Designing a minibinder against ADP-ribose pyrophosphatase YjhB

The target is ADP-ribose pyrophosphatase YjhB, a NUDIX family protein from Micromonosporaceae, and the sequence shown may be one domain of it. The site lies near its C-terminus and consists mainly of two helical stretches and the loop between them.

Target sequence: MARTEHYHDPNAPKANSIVVAVSVFVRDEQGRVLLIQRTDNGLWSLPGGGQEIGETVAETAIRETHEETGVRVDVTGIVGVYSDPGHVIEYSDGEVRQQFSLCFRAVPVSGRPTPSDESREVRWVARDELGALDIHQSTLLRVTHGYEERAEPYIG

Starting binder, 91 residues: QPVPYDAELIEEALREAEEYRRRYPDNETLQRAHRLFKRRAEQVRETKSHQDVFNFSFELFLGVVARAAEEAAENGGGGGGAAARRRRRRQ

The two are predicted to dock like this:
Amino acid sequence: MARTEHYHDPNAPKANSIVVAVSVFVRDEQGRVLLIQRTDNGLWSLPGGGQEIGETVAETAIRETHEETGVRVDVTGIVGVYSDPGHVIEYSDGEVRQQFSLCFRAVPVSGRPTPSDESREVRWVARDELGALDIHQSTLLRVTHGYEERAEPYIG
Amino acid sequence: QPVPYDAELIEEALREAEEYRRRYPDNETLQRAHRLFKRRAEQVRETKSHQDVFNFSFELFLGVVARAAEEAAENGGGGGGAAARRRRRRQ
């Protein structure tokens, strides 16, 4: 299905749906963050995806992280809630989905970074490498908050 | 709590970043990091929100500058990583 991502674009179509999704800030003991490079646009992002019927959002976070990266994680907290009306995905069938993402904090338990069909690369990225990676603005916001160790989750 | 928008900080950081870009003209990683930093700063300037993303982005850019400086210094020392492995230390 063709999709177009709009971020604070005044010409974006009006949203007509919201779907529960998650993103997962996985930080190892060295302070590296687990990122995937998306096949469709080449941008680096956090693992994540939509909630499926029958699971909790924490289960979504664990499942999507493993599916996309090969890494099994334990959820340890919440980085923030991201529901910016300026962040919409336009699908070719006419759905215009305003993004709602609950971003979890997690730690790795087992597994090694392994690409999926949706990722051309998966790796642990050191903080000093982040400045040279092409990362979508919405992902960079979440990564910023993940590293800030905020006393309370971001509420967007 | 939101970090207040600070136009002067953004403009100063952009001038400083341009100076670093010129200092290491052959470092492709730094050139790419500068383009990304500039785009991210312009996005914050346009929305006047998420000053914390700008602050973090500048820190990330400075990290790339630090690595560029280390690489330039390694031409004189021949070692990787920390300077502790220089030829003079081996005698």
């Amino acid at each position: 299905m063709a999709r177009t991502e709009h971020y604070h674009d005044p010409n974006a179509p009006k949203a007509n749906s919201i779907v529960v999704a998650v993103s997962v800030f996985v930080r190892d003991e060295q302070g590296r963050v687990l990122l995937i490079q998306r096949t469709d646009n080449g941008l680096w992002s956090l693992p994540g995806g939509g909630q499926e019927i029958g699971e909790t959002v924490a289960e979504t976070a664990i499942r999507e992280t493993h599916e996309e990266t090969g890494v099994r994680v334990d959820v340890t907290g919440i980085v923030g809630v991201y529901s910016d009306p300026g962040h919409v995905i336009e699908y070719s069938d006419g759905e215009v989905r305003q993004q709602f993402s609950l971003c979890f904090r997690a730690v790795p338990v087992s597994g090694r970074p392994t690409p999926s069909d949706e990722s051309r690369e998966v790796r642990w990225v050191a903080r000093d490498e982040l400045g040279a990676l092409d990362i979508h603005q919405s992902t960079l916001l979440r990564v910023t908050h993940g590293y800030e160790e905020r006393a309370e989750p971001y509420i967007g | 709590q939101p970090v207040p928008y600070d136009a002067e900080l953004i403009e100063e950081a952009l001038r400083e970043a341009e100076e670093y870009r010129r200092r290491y003209p052959d470092n492709e990683t730094l050139q790419r990091a500068h383009r990304l930093f500039k785009r991210r700063a312009e996005q914050v300037r346009e929305t006047k929100s998420h000053q914390d993303v700008f602050n973090f982005s500048f820190e990330l850019f400075l990290g790339v500058v630090a690595r560029a400086a280390e690489e330039a210094a390694e031409n004189g020392g021949g070692g990787g990583g920390a300077a502790a492995r220089r030829r003079r230390r081996r005698q």

The binder's second helix lies along the target loop from Leu133 to His136. Its third helix faces target residues Arg127 to Gly131 and Leu140 to Glu148. All structures and effects described here come from computation, not from experiment. Each mutant is built on and compared with the baseline, the best design up to that point, and all changes are in the binder.

1. Leucine 36 to methionine with arginine 39 to lysine has a likely neutral binding outlook. Both positions are in the second helix, facing the target loop. Met36 rests against the target's Ala132, Leu133 and Asp134 just as leucine does, and Lys39 keeps the salt bridge to the target's Asp134. Each change preserves the character of its side chain, hydrophobic or positive, which probably explains the tie. The starting design remains the baseline.

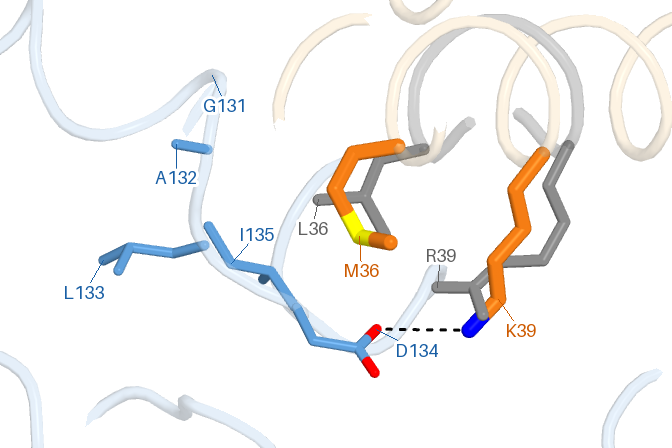
Leucine 36 to methionine and arginine 39 to lysine beside target residues Gly131 to Ile135, with old side chains in gray, new ones in orange and the target's residues in blue. Only one of the repeated predictions is pictured each time, with dashes for its possible hydrogen bonds; some don't hold up in repeat predictions, and the text doesn't count them.

2. Computationally, the binder carrying glutamine 43 to asparagine and phenylalanine 56 to leucine binds less favorably than the baseline. Phe56, in the third helix, fills a largely hydrophobic patch formed by the target's Leu140, Val143, Thr144 and Tyr147, whereas the smaller leucine reaches only Thr144. In the second helix, the shorter Asn43 loses glutamine's contact with the target's Gln137. Both changes remove packing, so either could be responsible, and neither is kept.

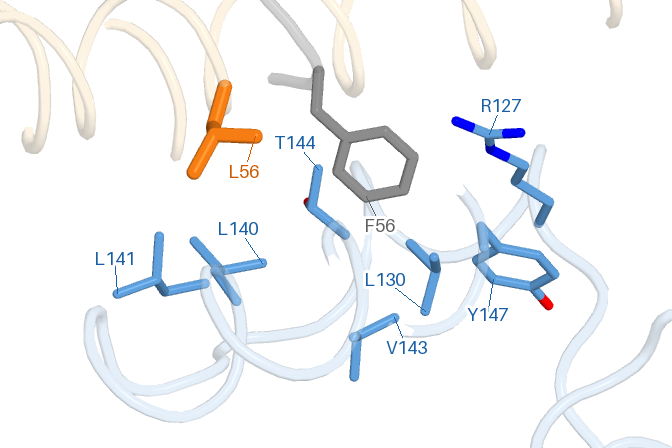
Phenylalanine 56 to leucine, with target residues including Leu140, Val143, Thr144 and Tyr147.

3. There is reason to expect that leucine 36 to methionine with phenylalanine 56 to tyrosine makes binding much weaker. Met36 again keeps leucine's contacts, but Tyr56 holds only the target's Leu140 and Thr144, losing Val143 and Tyr147. The binder's His50 also moves from target Leu141 to Tyr7. Since methionine is tolerated in mutant 1, tyrosine is the likelier cause, perhaps because its hydroxyl fits poorly in the hydrophobic patch. The baseline stays.

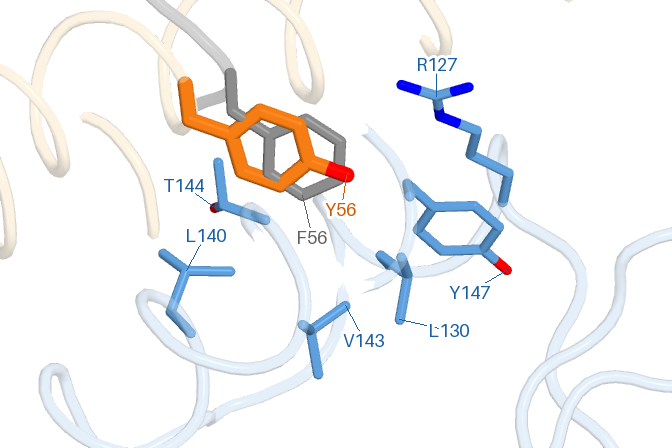
Phenylalanine 56 to tyrosine, shown with the target's Leu140, Val143, Thr144 and Tyr147.

4. Assuming the binder acquires valine 53 to glutamate and leucine 60 to phenylalanine, the complex is predicted to be far less stable. In the baseline, these third-helix residues make nonpolar contacts, Val53 with the target's Leu140 and Leu141, and Leu60 with its Leu130 and Gly131. The mutant cannot be placed reliably on the target, so its contacts are unknown. A charge beside the leucines or a bulky ring in a tight space could each be at fault. Both changes are dropped.

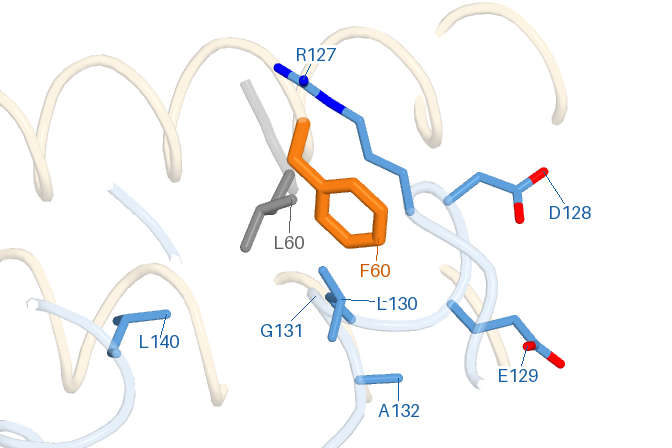
Leucine 60 to phenylalanine, with the mutant superimposed on the baseline's pose near target residues Leu130, Gly131 and Leu140.

5. When you put leucine 36 to asparagine and glycine 63 to aspartate into the binder, predicted affinity rises. Where leucine simply lies against the target, the amide of Asn36 hydrogen bonds to the backbone of Gly131, Ala132 and Leu133. In the third helix, Gly63 has no lasting contact, while Asp63 forms a salt bridge with the target's Arg127 and rests against Asp128. Satisfying exposed backbone and pairing a charge are both plausible gains, and their shares cannot be separated. This mutant becomes the baseline.

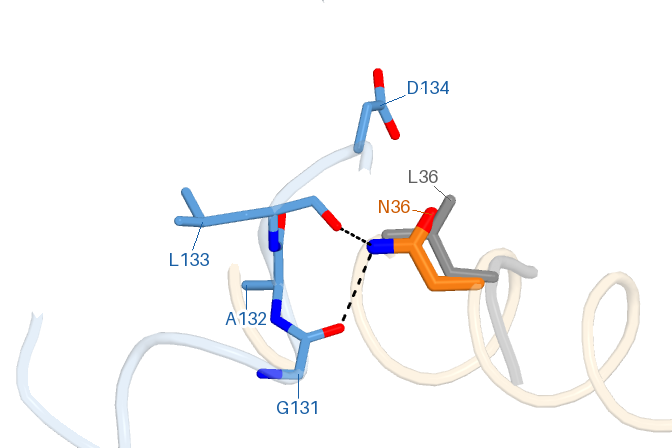
Leucine 36 to asparagine, next to the target's Gly131, Ala132, Leu133 and Asp134.

6. Arginine 40 to histidine with arginine 67 to lysine has a likely positive binding outlook. Arg40, in the second helix, hydrogen bonds to the backbone of the target's Leu133. His40 bonds to the backbone of Ile135 instead and adds a side-chain hydrogen bond and packing with Gln137, while keeping the backbone bond with Gln137 and the contact with Leu140. In the third helix, Arg67 has no stable partner in this baseline, whereas Lys67 forms a salt bridge with the target's Asp128. A snugger ring and the charge pair may both help. The new baseline carries these changes along with Asn36 and Asp63.

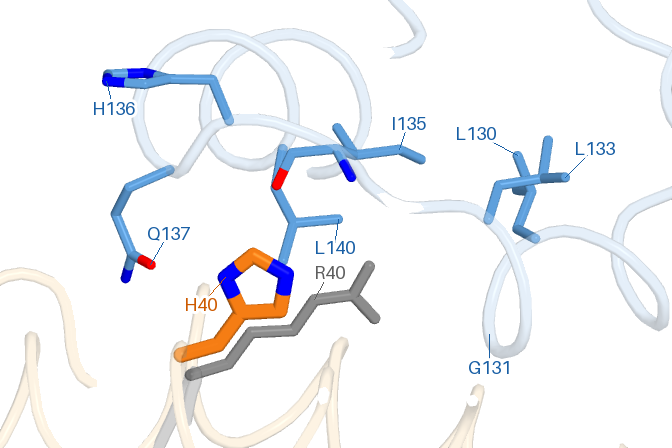
Arginine 40 to histidine, among target residues including Leu133, Ile135, Gln137 and Leu140.

7. In the computed complex, the binder carrying glutamine 43 to phenylalanine and serine 49 to lysine binds comparably to the baseline. Phe43 keeps glutamine's contacts with the target's Tyr7 and Gln137 and adds His8. Lys49, in the loop between the second and third helices, also reaches His8, which serine does not. However, the binder's Thr47 loses His8, and His40 loses its backbone hydrogen bond with Gln137. The gains and losses may cancel, and the baseline is retained.

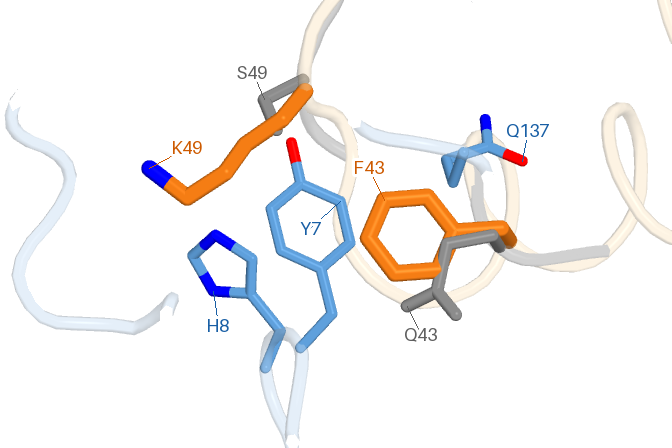
Glutamine 43 to phenylalanine and serine 49 to lysine, with the target's Tyr7, His8 and Gln137.

8. There is reason to expect that tyrosine 24 to phenylalanine with glutamine 43 to phenylalanine makes binding neither stronger nor weaker. Position 24 sits in a binder loop and has no persistent target contact with either ring. Phe43 again gains the target's His8, with the same losses at Thr47 and His40. The repeat suggests that an aromatic ring here trades contacts without net benefit. Neither change is carried forward.

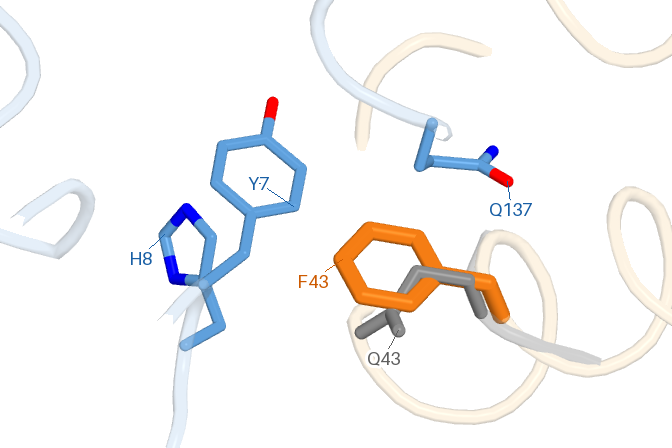
Glutamine 43 to phenylalanine, beside target residues Tyr7, His8 and Gln137.

9. With arginine 32 to glutamate and leucine 60 to alanine, the modelled complex is about as stable as before. Position 32, in the second helix, only grazes the target near Ala132 with either charge. Ala60 gives up leucine's contact with the target's Leu130 and just brushes Gly131. The binder's Phe56 picks up Leu130, and Lys67 adds a hydrogen bond to the backbone of Asp128, which may make up for the smaller side chain. The baseline is unchanged.

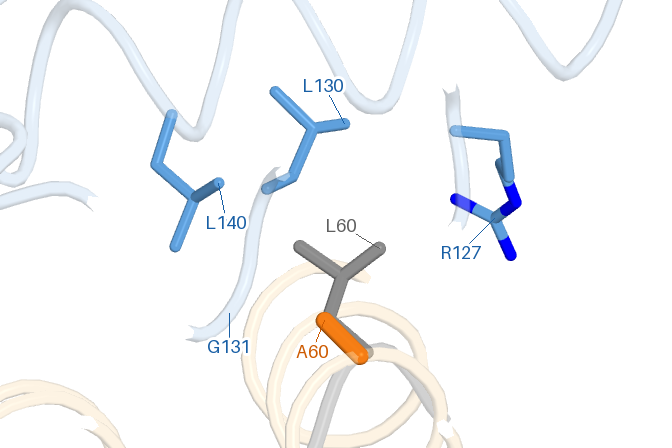
Leucine 60 to alanine, near the target's Arg127, Leu130, Gly131 and Leu140.

10. When you put glutamate 59 to isoleucine and leucine 60 to glutamate into the binder, predicted affinity falls. Ile59 loses the salt bridge that glutamate makes from the third helix to the target's Arg127. Glu60 forms its own bridge to Arg127 but leaves Leu130. Losing that leucine contact is tolerated in mutant 9, so the cost more likely comes from removing the acid at 59 or placing one in the nonpolar surroundings of 60. The pair is not kept.

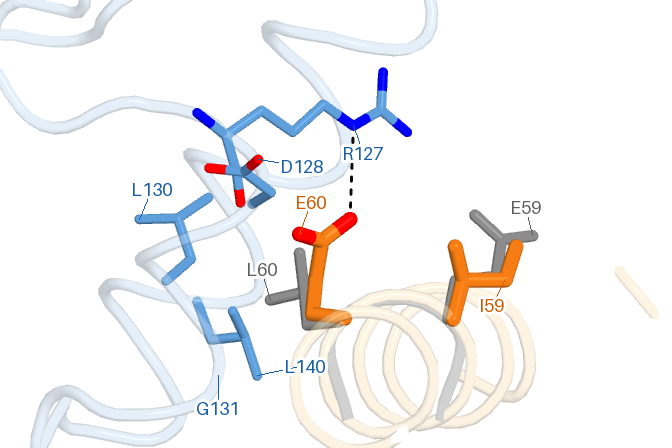
Leucine 60 to glutamate and glutamate 59 to isoleucine, with target residues including Arg127 and Leu130.

11. Serine 49 to lysine with glutamate 74 to alanine has a likely neutral binding outlook. Lys49 makes only glancing contact with the target's His8, and position 74, farther along the third helix, does not engage the target before or after. Both seem too peripheral to matter much, and the baseline stands.

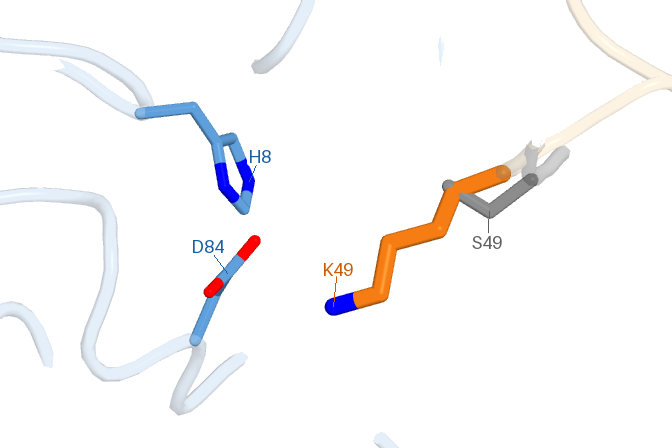
Serine 49 to lysine, shown with the target's His8 and Asp84.

12. Computationally, the binder carrying arginine 32 to serine and aspartate 52 to tyrosine binds far less favorably than the baseline. Ser32 skims the target's Gly131 and Ala132 much as arginine does. Asp52, early in the third helix, touches the target's Thr144 and hydrogen bonds to His145, though it sits near the like charge of Glu148. Tyr52 keeps those contacts, removes the repulsion and adds packing with Leu141 and His145. Apart from the loss of the backbone bond between binder His40 and target Gln137, the contacts offer little to explain so large a drop. Both changes are discarded.

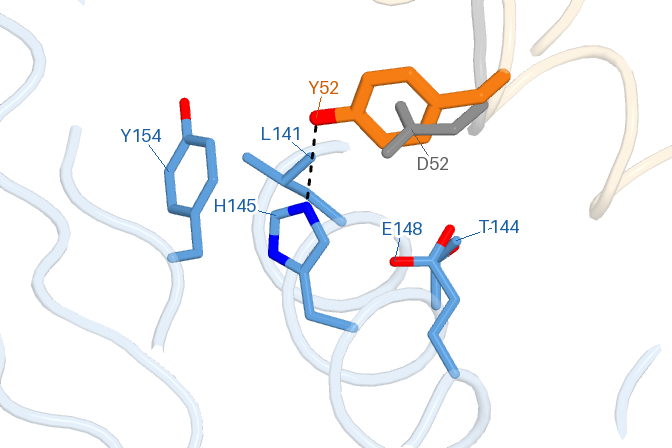
Aspartate 52 to tyrosine, with target residues including Leu141, Thr144, His145 and Glu148.

13. There is reason to expect that histidine 40 to isoleucine with phenylalanine 56 to isoleucine makes binding much weaker. Ile40 still touches the target's Gln137 but loses Leu140 and all of histidine's hydrogen bonds. Ile56 reaches the target's Leu141 and Thr144 but not Leu140, Val143 or Tyr147. A branched aliphatic side chain appears to be a poor substitute for either ring, although the loss cannot be divided between them. The baseline is kept.

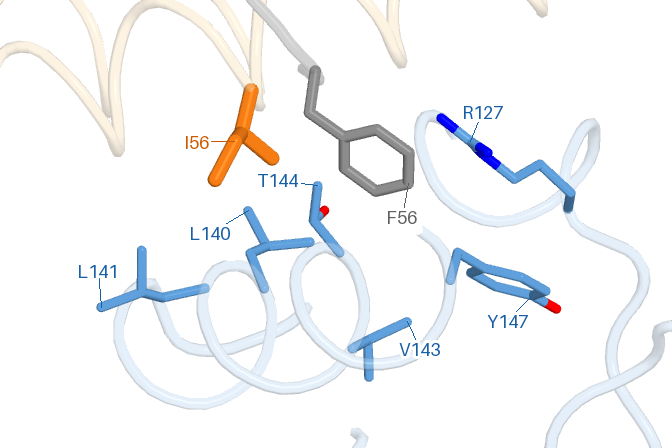
Phenylalanine 56 to isoleucine, beside the target's Leu140, Leu141, Val143, Thr144 and Tyr147.

14. Assuming the binder acquires valine 44 to threonine and phenylalanine 56 to tyrosine, the complex is predicted to be far less stable. Position 44, in the second helix, only grazes the target's Gln137 in either form. Tyr56 loses the target's Val143 and Tyr147, as in mutant 3, and the binder's His40 loses its side-chain bond to Gln137. A large drop with different partner changes points to the tyrosine as the cause. Neither change is adopted.

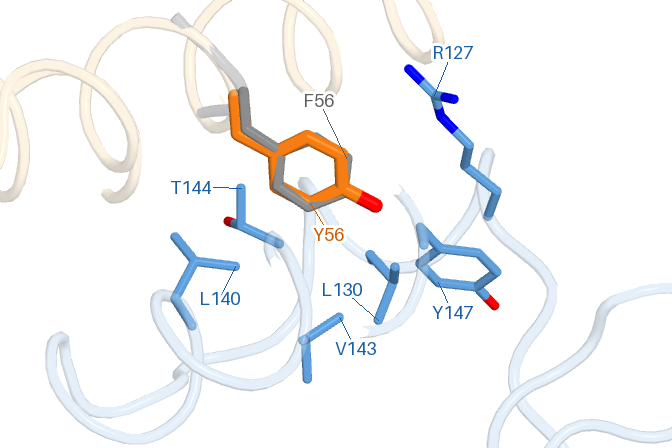
Phenylalanine 56 to tyrosine, with target residues including Leu140, Val143, Thr144 and Tyr147.

15. When you put alanine 33 to serine and aspartate 52 to threonine into the binder, predicted affinity holds. In the second helix, Ser33 turns alanine's faint contact into a hydrogen bond to the backbone of the target's Gly131, while the binder's Val64 loses touch with that glycine. Thr52 keeps the target's Thr144 and exchanges the bond to His145 for one to Glu148, removing the repulsion. These look like even trades, and the baseline stays.

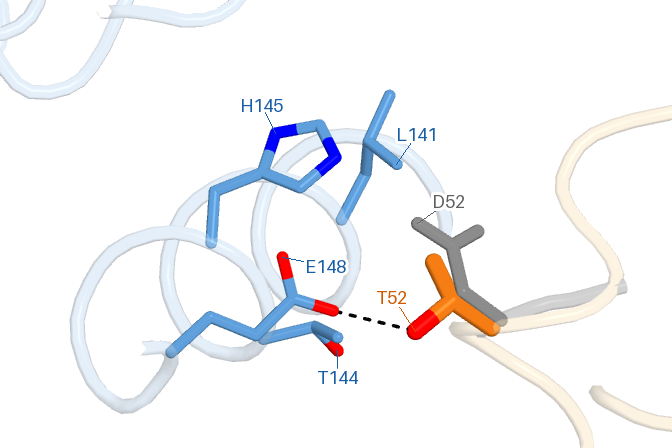
Aspartate 52 to threonine, near the target's Leu141, Thr144, His145 and Glu148.

16. Histidine 40 to methionine with lysine 67 to histidine has a likely negative binding outlook. Met40 still lies against the target's Gln137 and Leu140 but lacks histidine's hydrogen bonds to Ile135 and Gln137. His67 stays against the target's Asp128, with a hydrogen bond in place of the salt bridge. Both changes give up polar interactions that probably matter, and neither is kept.

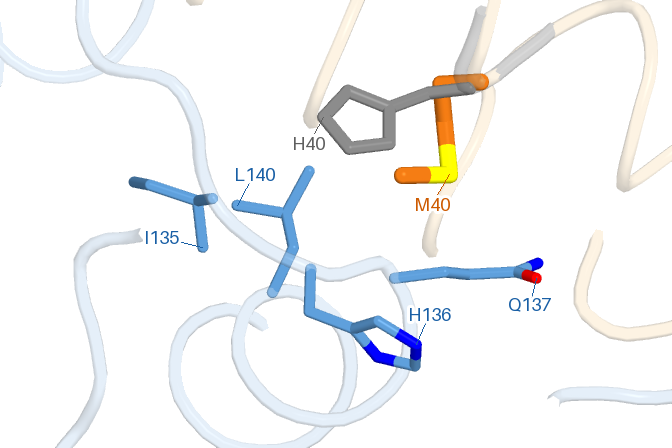
Histidine 40 to methionine, with the target's Ile135, His136, Gln137 and Leu140.

The best design overall is mutant 6, which differs from the start by Asn36, His40, Asp63 and Lys67. Its interface is modelled with confidence, and it is predicted to bind far better than the starting design.

Final sequence: QPVPYDAELIEEALREAEEYRRRYPDNETLQRAHRNFKRHAEQVRETKSHQDVFNFSFELFLDVVAKAAEEAAENGGGGGGAAARRRRRRQ

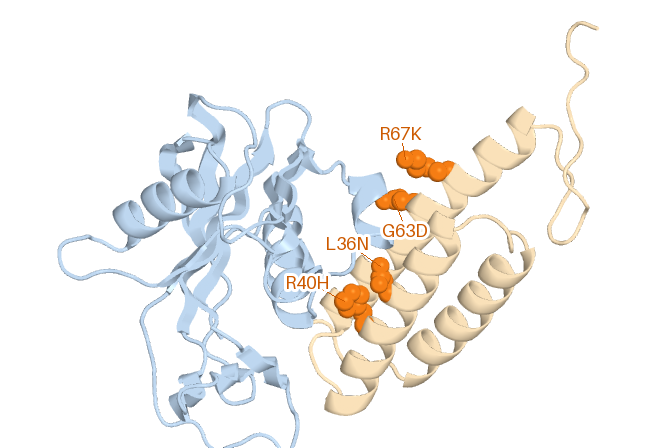
The whole final complex, with the target in pale blue, the binder in pale orange and the side chains that differ from the start as orange spheres.

For this target, the predictions favor a hydrophobic center flanked by polar contacts. The clearest preference is for phenylalanine at binder position 56, against the target's Leu140, Val143, Thr144 and Tyr147, with nonpolar Val53 beside it. Along the target's Gly131 to Gln137 stretch, they favor compact hydrogen-bonding side chains, Asn36 and His40, and the best design keeps a positive residue at 39 for Asp134. They also favor acids at binder positions 59 and 63 for the target's Arg127, and lysine at 67 for its Asp128. Because the changes come in pairs, most of these preferences are inferences.

The predictions argue against tyrosine, leucine or isoleucine at binder position 56 and aliphatic residues at 40. Mutants with glutamate at 53, phenylalanine or glutamate at 60, or tyrosine at 52 also fare poorly, whereas alanine at 60 and threonine at 52 are tolerated. Extra contacts from positions 43 and 49 to the target's His8 bring no predicted gain.